Substitutions in a nanobody designed against bovine FKBP9

The target is the PPIase FKBP-type domain of bovine peptidyl-prolyl cis-trans isomerase FKBP9.

Target sequence: GDFLRYHYNGTLLDGTFFDSSYSRNRTFDTYIGQGYVIPGIDEGLLGVCIGEKRRIVVPPHLGYGEEGRGNIPGSAVLVFDIHVIDFH

Starting nanobody, numbered sequentially along the chain: QVKLQESGGGLVQPGGSLRLSCASSVPISDDYFMGWYRQAPGKQRELVAGISGIRFTRYADSVKGRFTISRDDAKNTVFLQMNSLTTEDTAVYYCNAVPLYGGDGKKYWGQGTQVTVSS

The predicted pose of the binder on its target:
């Protein structure tokens, strides 16, 4: 793993917002492929380039499963719009 | 900057249980991945369990169903409940914190606590 800095918006398939790095006014900064985030994101960010905008669609088994989390219902498909700021 | 202190290790017989604690000098909210790693003599350090946010948890295959990671944000503490211990679980257990927002890529480690499973 590379260390990646990115912004993201997270929505459900119907467009309902559940999380964003923009609302925190901070990038999300961590190593990819290390299990620090849900598997769908760890896998979906492989091969990104600096400046890239990527949409990652995460099925429930690579996200929060049948149980969900907080404002994410069970068996939810998650949509992440990612803007890669930097990596090294 | 982030100081982590492990406790709760010790000697236990096979089949026994231990509960490890990791106290943090800073709040350990959604802003951190918190992990328990272990290292047996002559072996590489391995992730045992991790917790990110409120409910996302991850376990090594060798400990699934036996170990549970949890956290208490009011006490700035992460726990590892270890049940059905075997001699293969003998290792130094380390607490780890990884900032997820606005970080510089640094990972923070405790000094470790020894777990020994022996008859």
């Amino acid at each position: 793993g590379d260390f990646l800095r990115y912004h993201y918006n997270g929505t459900l398939l119907d467009g309902t917002f559940f999380d964003s790095s923009y609302s925190r006014n901070r990038t999300f900064d961590t190593y990819i492929g290390q299990g620090y985030v849900i598997p769908g994101i760890d896998e979906g960010l492989l091969g990104v380039c600096i400046g890239e905008k990527r949409r990652i669609v995460v099925p429930p088994h690579l996200g929060y499963g049948e149980e969900g989390r907080g404002n994410i219902p069970g068996s939810a498909v998650l949509v992440f719009d990612i803007h890669v700021i930097d990596f090294h | 900057q982030v100081k982590l202190q492990e406790s709760g290790g010790g000697l236990v017989q096979p089949g026994g249980s231990l509960r490890l604690s990791c106290a943090s000098s800073v709040p350990i909210s959604d802003d951190y991945f918190m992990g328990w790693y272990r290292q047996a003599p002559g072996k590489q350090r391995e992730l045992v369990a991790g917790i990110s946010g409120i409910r996302f948890t991850r376990y090594a295959d060798s400990v699934k169903g036996r170990f549970t990671i949890s956290r208490d944000d009011a006490k700035n503490t992460v726990f590892l409940q270890m049940n059905s211990l075997t001699t293969e679980d003998t290792a130094v257990y380390y607490c780890n914190a990884v900032p997820l927002y606005g970080g510089d890529g640094k990972k923070y480690w405790g000094q470790g606590t020894q777990v020994t499973v022996s008859s």

All structures and binding effects described here are computed predictions, not measurements.

The first candidate changes binder aspartate 31 to alanine in CDR1, where the aspartate forms a salt bridge with target Arg26. Relative to the starting parent sequence, this makes the nanobody a poorer predicted binder. No reliable pose emerges. Alanine cannot pair with arginine, which probably explains the loss, and Asp31 stays.

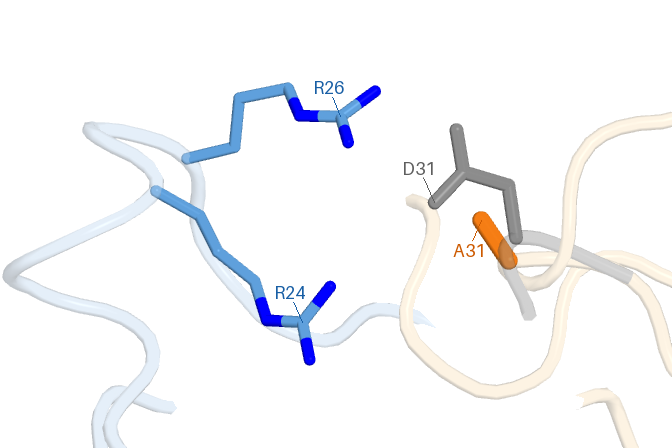
Aspartate 31 to alanine, overlaid on the parent pose near target Arg24 and Arg26, with the old side chain gray, the new one orange and target residues blue. Each close-up shows one of several predicted models, with close polar atoms joined by dashes; the text goes by what most predictions agree on, which may be fewer bonds.

Two CDR2 substitutions follow together, glycine 53 to tyrosine and phenylalanine 56 to tryptophan. Gly53 has no stable contact, while Phe56 rests against target Val37, Ile38, Pro39 and Tyr64. Introducing the pair is predicted to raise binding, and this candidate becomes the parent sequence. Tyr53 meets target Phe28 and Val37 and makes a backbone hydrogen bond to Tyr64. Trp56 adds target Gly35 to the earlier contacts, and binder Ile54 reaches target Ile72. Larger rings plausibly fill this hydrophobic surface better, although their contributions cannot be separated.

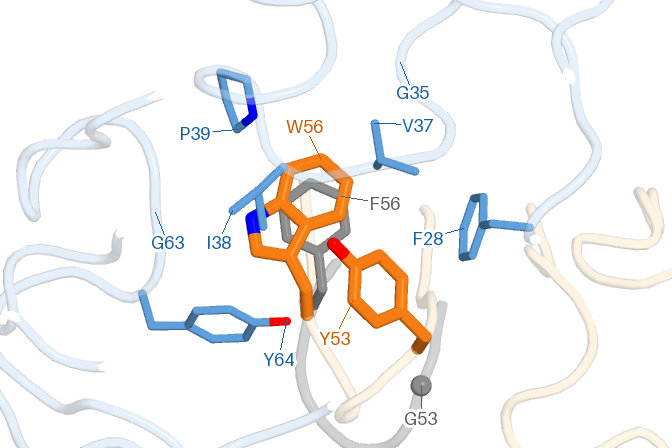
Glycine 53 to tyrosine and phenylalanine 56 to tryptophan, with target Phe28, Val37, Ile38, Pro39 and Tyr64.

Tryptophan 56 to isoleucine replaces the ring lying across target Gly35, Val37, Ile38, Pro39 and Tyr64. Under this substitution, predicted affinity moves sharply downward, and the pose becomes uncertain. A small branched side chain probably cannot cover the patch as an aromatic ring does.

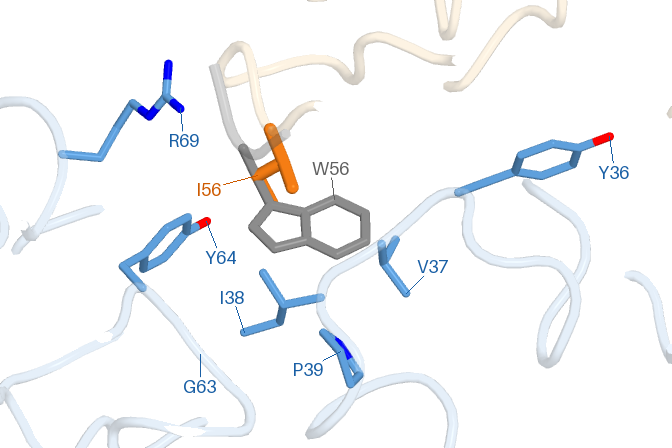
Tryptophan 56 to isoleucine, with target Val37, Ile38, Pro39 and Tyr64.

In CDR3, proline 99 to leucine is combined with glycine 103 to serine. Pro99 only grazes target Asp29 and Thr30, and Gly103 brushes Phe3, Arg5 and Asp29. Compared with the parent sequence, the candidate is a much poorer predicted binder, with no dependable pose. Such light contacts do not explain the loss; altered loop shape might, but neither substitution can be singled out.

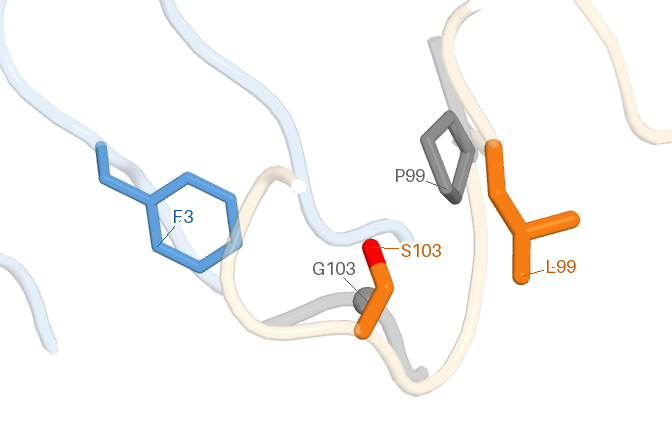
Proline 99 to leucine and glycine 103 to serine, with target Phe3.

Tyrosine 53 to aspartate exchanges the residue that contacts target Phe28 and Val37 and makes a backbone hydrogen bond to Tyr64. Introducing aspartate is expected to lower binding greatly, and the nanobody cannot be placed with confidence. A short, charged side chain likely suits these nonpolar neighbours badly and may be repelled by nearby target Asp19.

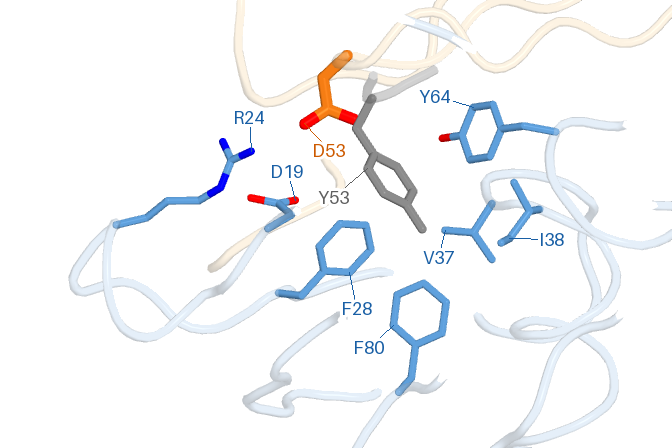
Tyrosine 53 to aspartate, overlaid on the parent pose near target Asp19, Phe28, Val37 and Tyr64.

Aspartate 104 to lysine reverses a CDR3 charge in marginal contact with target Phe3. With lysine, computed affinity moves downward. Lys104 merely skims target Phe3 and Asp29, while binder Arg58 and Gly105 lose hydrogen bonds to target Gly35 and Tyr31, respectively, and binder Leu100 leaves target Thr30. A positive charge near target Arg5 may unsettle the loop.

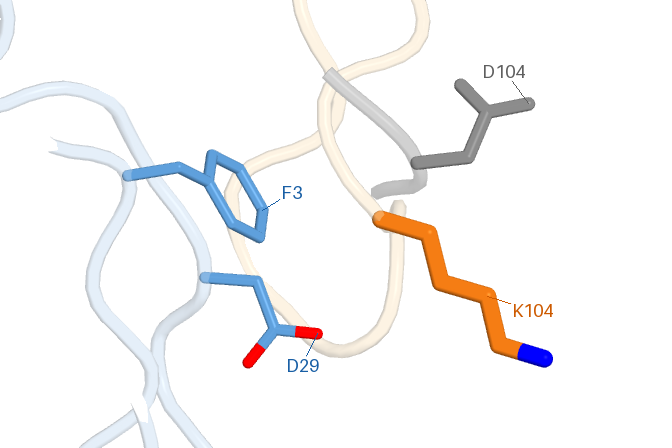
Aspartate 104 to lysine, with target Phe3 and Asp29.

Arginine 55 to glutamate reverses a charge in CDR2, where the arginine lies against target Arg69 and makes a backbone hydrogen bond to it. Relative to the parent sequence, glutamate yields a better predicted binder and is carried forward. Glu55 remains against Arg69 and forms a salt bridge with it. Replacing like charges with opposite ones is the likely benefit.

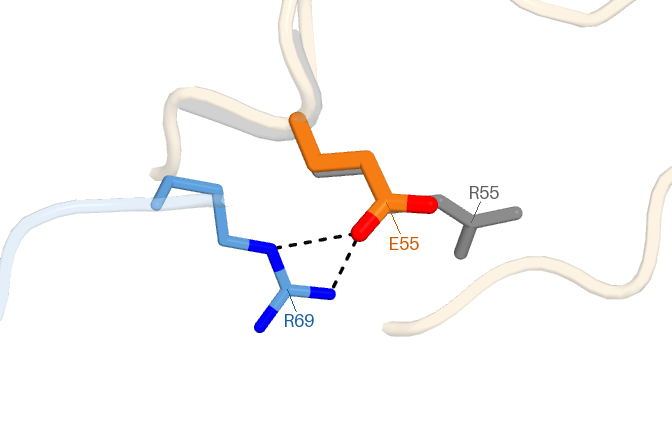
Arginine 55 to glutamate, with target Arg69.

The next candidate pairs aspartate 30 to lysine with phenylalanine 33 to leucine in CDR1. Asp30 sits at the edge of target Arg24, and Phe33 leans on target Tyr36. Introducing both is predicted to lower binding severely and leaves the pose unresolved. Charge repulsion, loss of the aromatic contact, or both could be responsible.

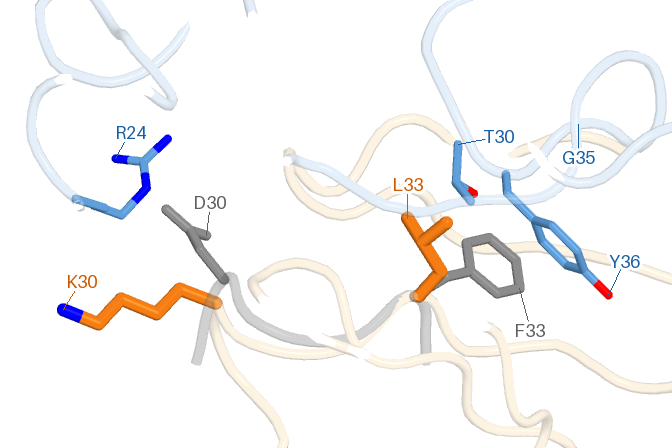
Aspartate 30 to lysine and phenylalanine 33 to leucine, with target Arg24 and Tyr36.

Isoleucine 54 to leucine reshapes a CDR2 side chain touching target Phe18, Asp19, Tyr64 and Ile72. Under this substitution, modelled affinity hardly moves, and the parent sequence is retained. Leucine keeps these contacts except Ile72, and binder Gly102 loses its backbone hydrogen bond to target Thr27. The site appears to accept either hydrophobic shape.

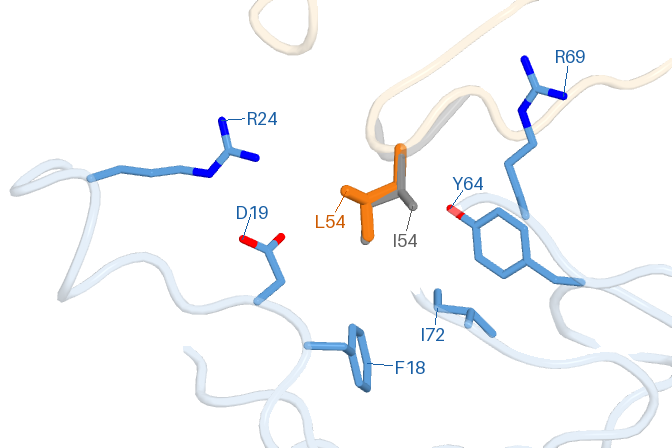
Isoleucine 54 to leucine, with target Phe18, Asp19, Tyr64 and Ile72.

Glycine 105 to phenylalanine adds a ring at a CDR3 position whose backbone hydrogen bonds to target Tyr31. Against the parent sequence, the result is a far poorer predicted binder. The ring contacts target Phe3, Tyr31 and His88, but the backbone bond disappears. Binder Tyr101 also loses hydrogen bonds to target Tyr8 and Arg24, and binder Leu100 parts from target Thr30. The added bulk seems to displace the loop.

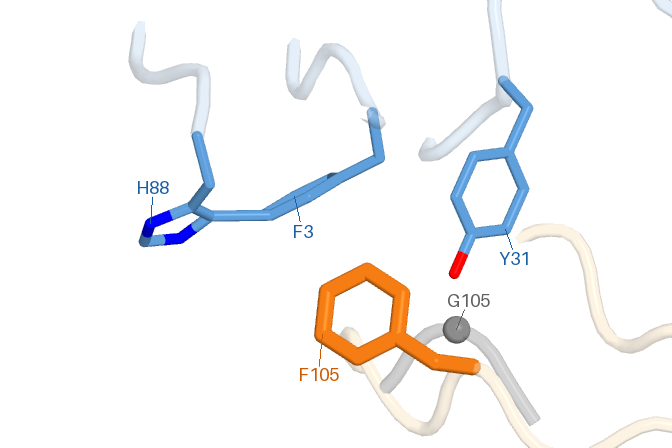
Glycine 105 to phenylalanine, with target Phe3, Tyr31 and His88.

Tyrosine 53 to glycine and tryptophan 56 to phenylalanine restore the starting residues while keeping Glu55. Tyr53 engages target Phe28, Val37 and Tyr64, and Trp56 spans the patch around Pro39. Introducing the reversions is expected to lower binding substantially. Gly53 makes no lasting contact, Phe56 misses target Gly35, and binder Lys107 no longer rests on target Tyr36. This supports the value of the larger pair without apportioning it.

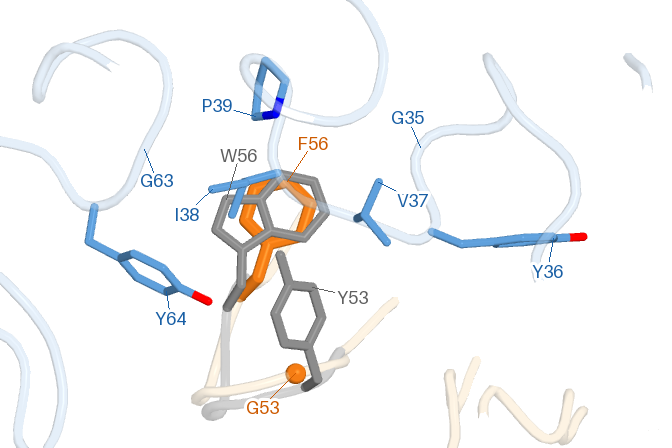
Tyrosine 53 to glycine and tryptophan 56 to phenylalanine, with target Gly35, Val37, Ile38, Pro39 and Tyr64.

Leucine 100 to isoleucine alters a CDR3 residue that contacts target Phe28 and Thr30 and shares a backbone hydrogen bond with Asp29. With isoleucine, predicted affinity falls steeply, and no trustworthy pose is found. Branching next to the main chain may crowd the backbone pairing.

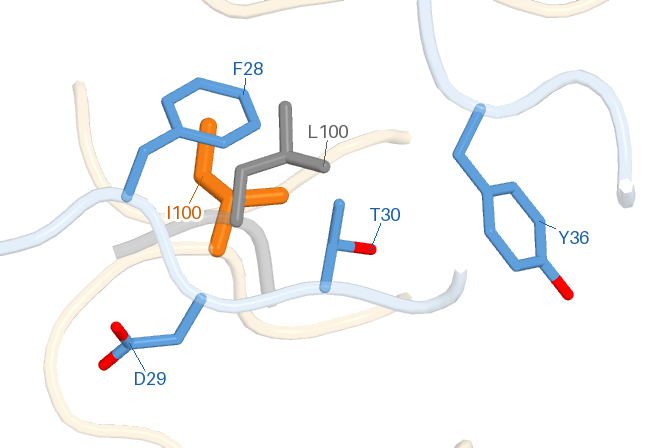
Leucine 100 to isoleucine, with target Phe28, Asp29 and Thr30.

Leucine 100 to phenylalanine changes the same residue, set against target Phe28, Asp29 and Thr30. Relative to the parent sequence, this makes a better predicted binder, which becomes the new parent. Phe100 preserves leucine's interactions and reaches target Val37. Binder Tyr53 trades Val37 for contact with target Asp19 and hydrogen bonds to Tyr8 and Asp19, while binder Ile54 and Trp56 release target Asp19 and Gly35, respectively. The ring probably fills more space without branching beside the backbone.

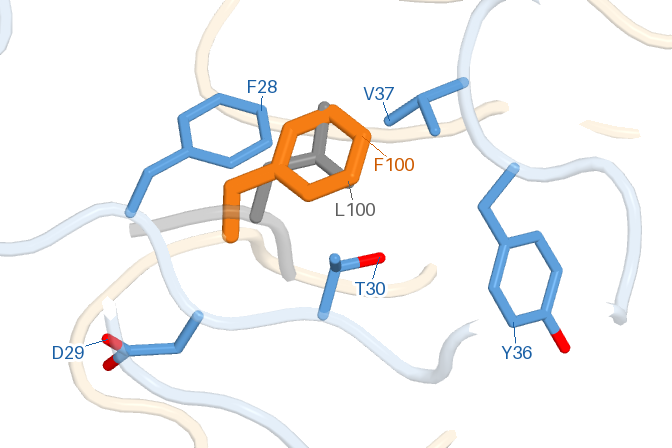
Leucine 100 to phenylalanine, with target Phe28, Asp29, Thr30 and Val37.

Serine 52 to asparagine accompanies tyrosine 101 to methionine. Ser52 in CDR2 hydrogen bonds to the backbone of target Tyr36, and Tyr101 in CDR3 lies along target Arg26. Introducing both is predicted to lower binding markedly, leaving the pose in doubt. Asparagine may be too long for serine's bond, and methionine offers arginine no ring, but the effects are confounded.

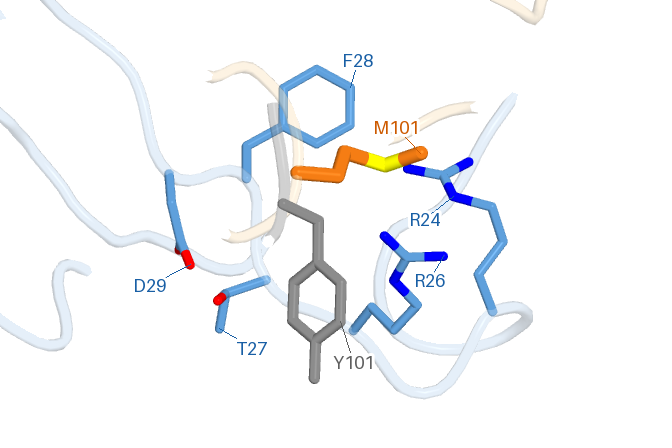
Tyrosine 101 to methionine, with target Arg24, Arg26 and Phe28.

Glycine 103 to tyrosine is combined with glycine 105 to phenylalanine. Gly103 now has no persistent contact, and Gly105 keeps its backbone bond to target Tyr31. Under these substitutions, computed affinity moves far downward, without a credible pose. Phe105 was damaging alone in an earlier parent and may be enough to explain this.

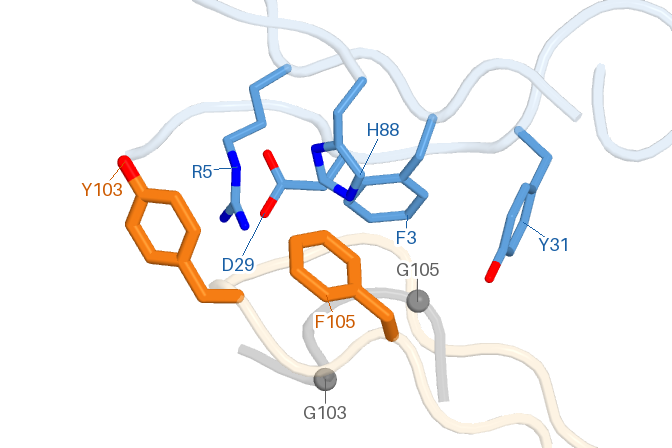
Glycine 103 to tyrosine and glycine 105 to phenylalanine, overlaid on the parent pose near target Phe3, Arg5, Tyr31 and His88.

Glycine 103 to tyrosine is then made alone, at this position without a regular target partner. Relative to the parent sequence, it gives a roughly equivalent predicted binder and is not retained. The ring meets target Phe3 and Arg5 with no evident gain. Its tolerance here points to Phe105 as the main problem in the preceding pair.

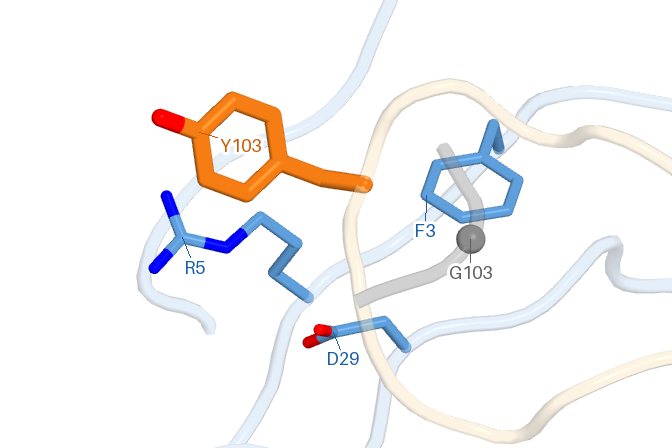
Glycine 103 to tyrosine, with the parent overlaid on the new pose near target Phe3, Arg5 and Asp29.

Threonine 57 to aspartate places a charge at a CDR2 position with no consistent target contact. Introducing it is expected to leave binding intact, and Thr57 stays. Aspartate likewise finds no partner, which probably explains the neutral result. Binder Tyr53 returns to target Val37 and gives up Tyr8 and Asp19, suggesting that its two arrangements are comparable.

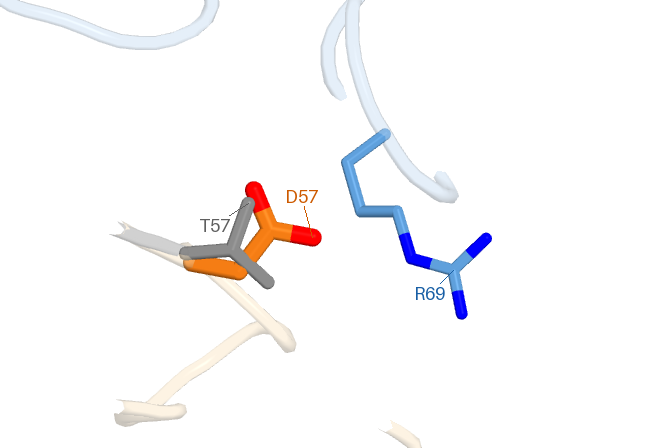
Threonine 57 to aspartate, with target Arg69.

Phenylalanine 100 to leucine is paired with glycine 103 to tyrosine. Phe100 contacts target Phe28, Thr30 and Val37 and pairs with the Asp29 backbone, while Gly103 is unengaged. Under this combination, predicted affinity moves downward. Leu100 loses Val37, Tyr103 meets target His88, binder Ile54 regains target Asp19, and binder Lys107 loses a hydrogen bond to target Gln34. Since Tyr103 alone is neutral, removing the ring at position 100 is the likely cause.

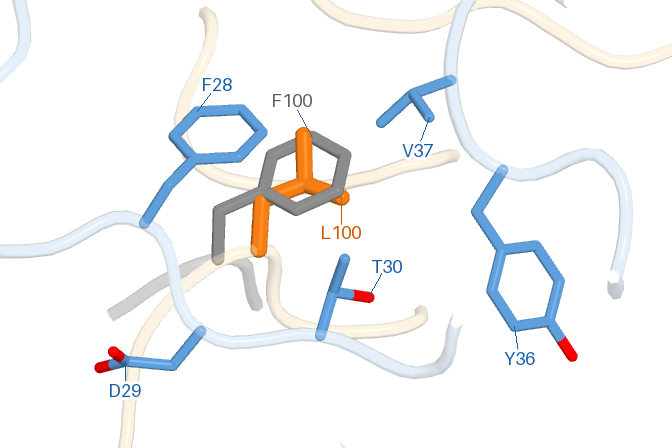
Phenylalanine 100 to leucine, with target Phe28, Asp29, Thr30 and Val37.

Isoleucine 54 to leucine is revisited in the current parent sequence, where isoleucine touches target Phe18, Tyr64, Arg69 and Ile72. Compared with that parent, the candidate is an equivalent predicted binder, and Ile54 stays. Leucine exchanges Arg69 and Ile72 for Asp19 while keeping Phe18 and Tyr64, which may be the contacts that matter.

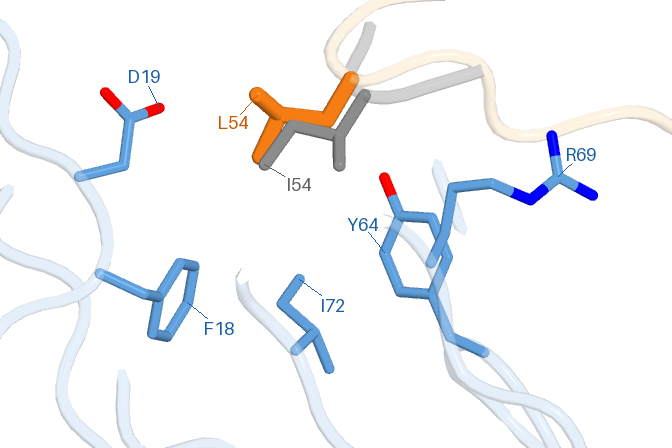
Isoleucine 54 to leucine, with target Phe18, Asp19, Tyr64, Arg69 and Ile72.

The best design carries glycine 53 to tyrosine, arginine 55 to glutamate, phenylalanine 56 to tryptophan and leucine 100 to phenylalanine. It has a confidently modelled interface and is predicted to bind far better than the starting nanobody.

Final sequence: QVKLQESGGGLVQPGGSLRLSCASSVPISDDYFMGWYRQAPGKQRELVAGISYIEWTRYADSVKGRFTISRDDAKNTVFLQMNSLTTEDTAVYYCNAVPFYGGDGKKYWGQGTQVTVSS

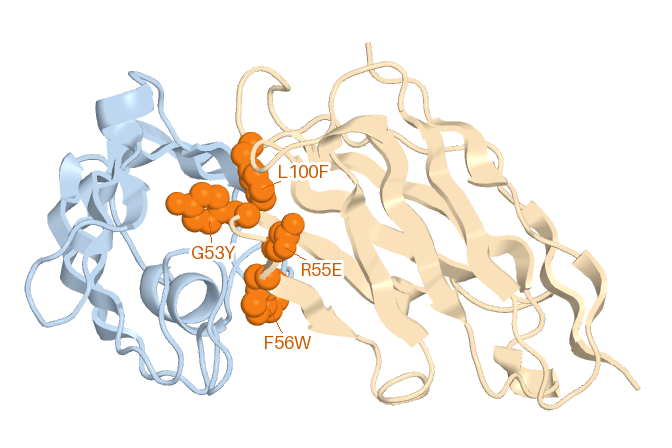
The final complex, with the target pale blue, the binder pale orange and side chains that differ from the start as orange spheres.

The predictions favor aromatic side chains at binder positions 53, 56 and 100, covering target Phe28, Val37, Ile38, Pro39 and Tyr64, with isoleucine or leucine at 54 beside target Phe18. They also favor acidic residues facing the target's arginines: Asp31 at Arg26, Asp104 at Arg5 and Glu55 at Arg69, although the Glu55 contact is no longer a salt bridge in the final model. Binder Phe33 and Ser52 at target Tyr36, Tyr101 at target Arg26, and Pro99 are best retained, though each was changed only within a pair. Positions 57 and 103 accept aspartate and tyrosine, respectively, without benefit. The predictions disfavor aspartate at 53, isoleucine at 56 or 100, positive charge at 55 or 104, and a bulky replacement for Gly105, whose backbone bonds to target Tyr31.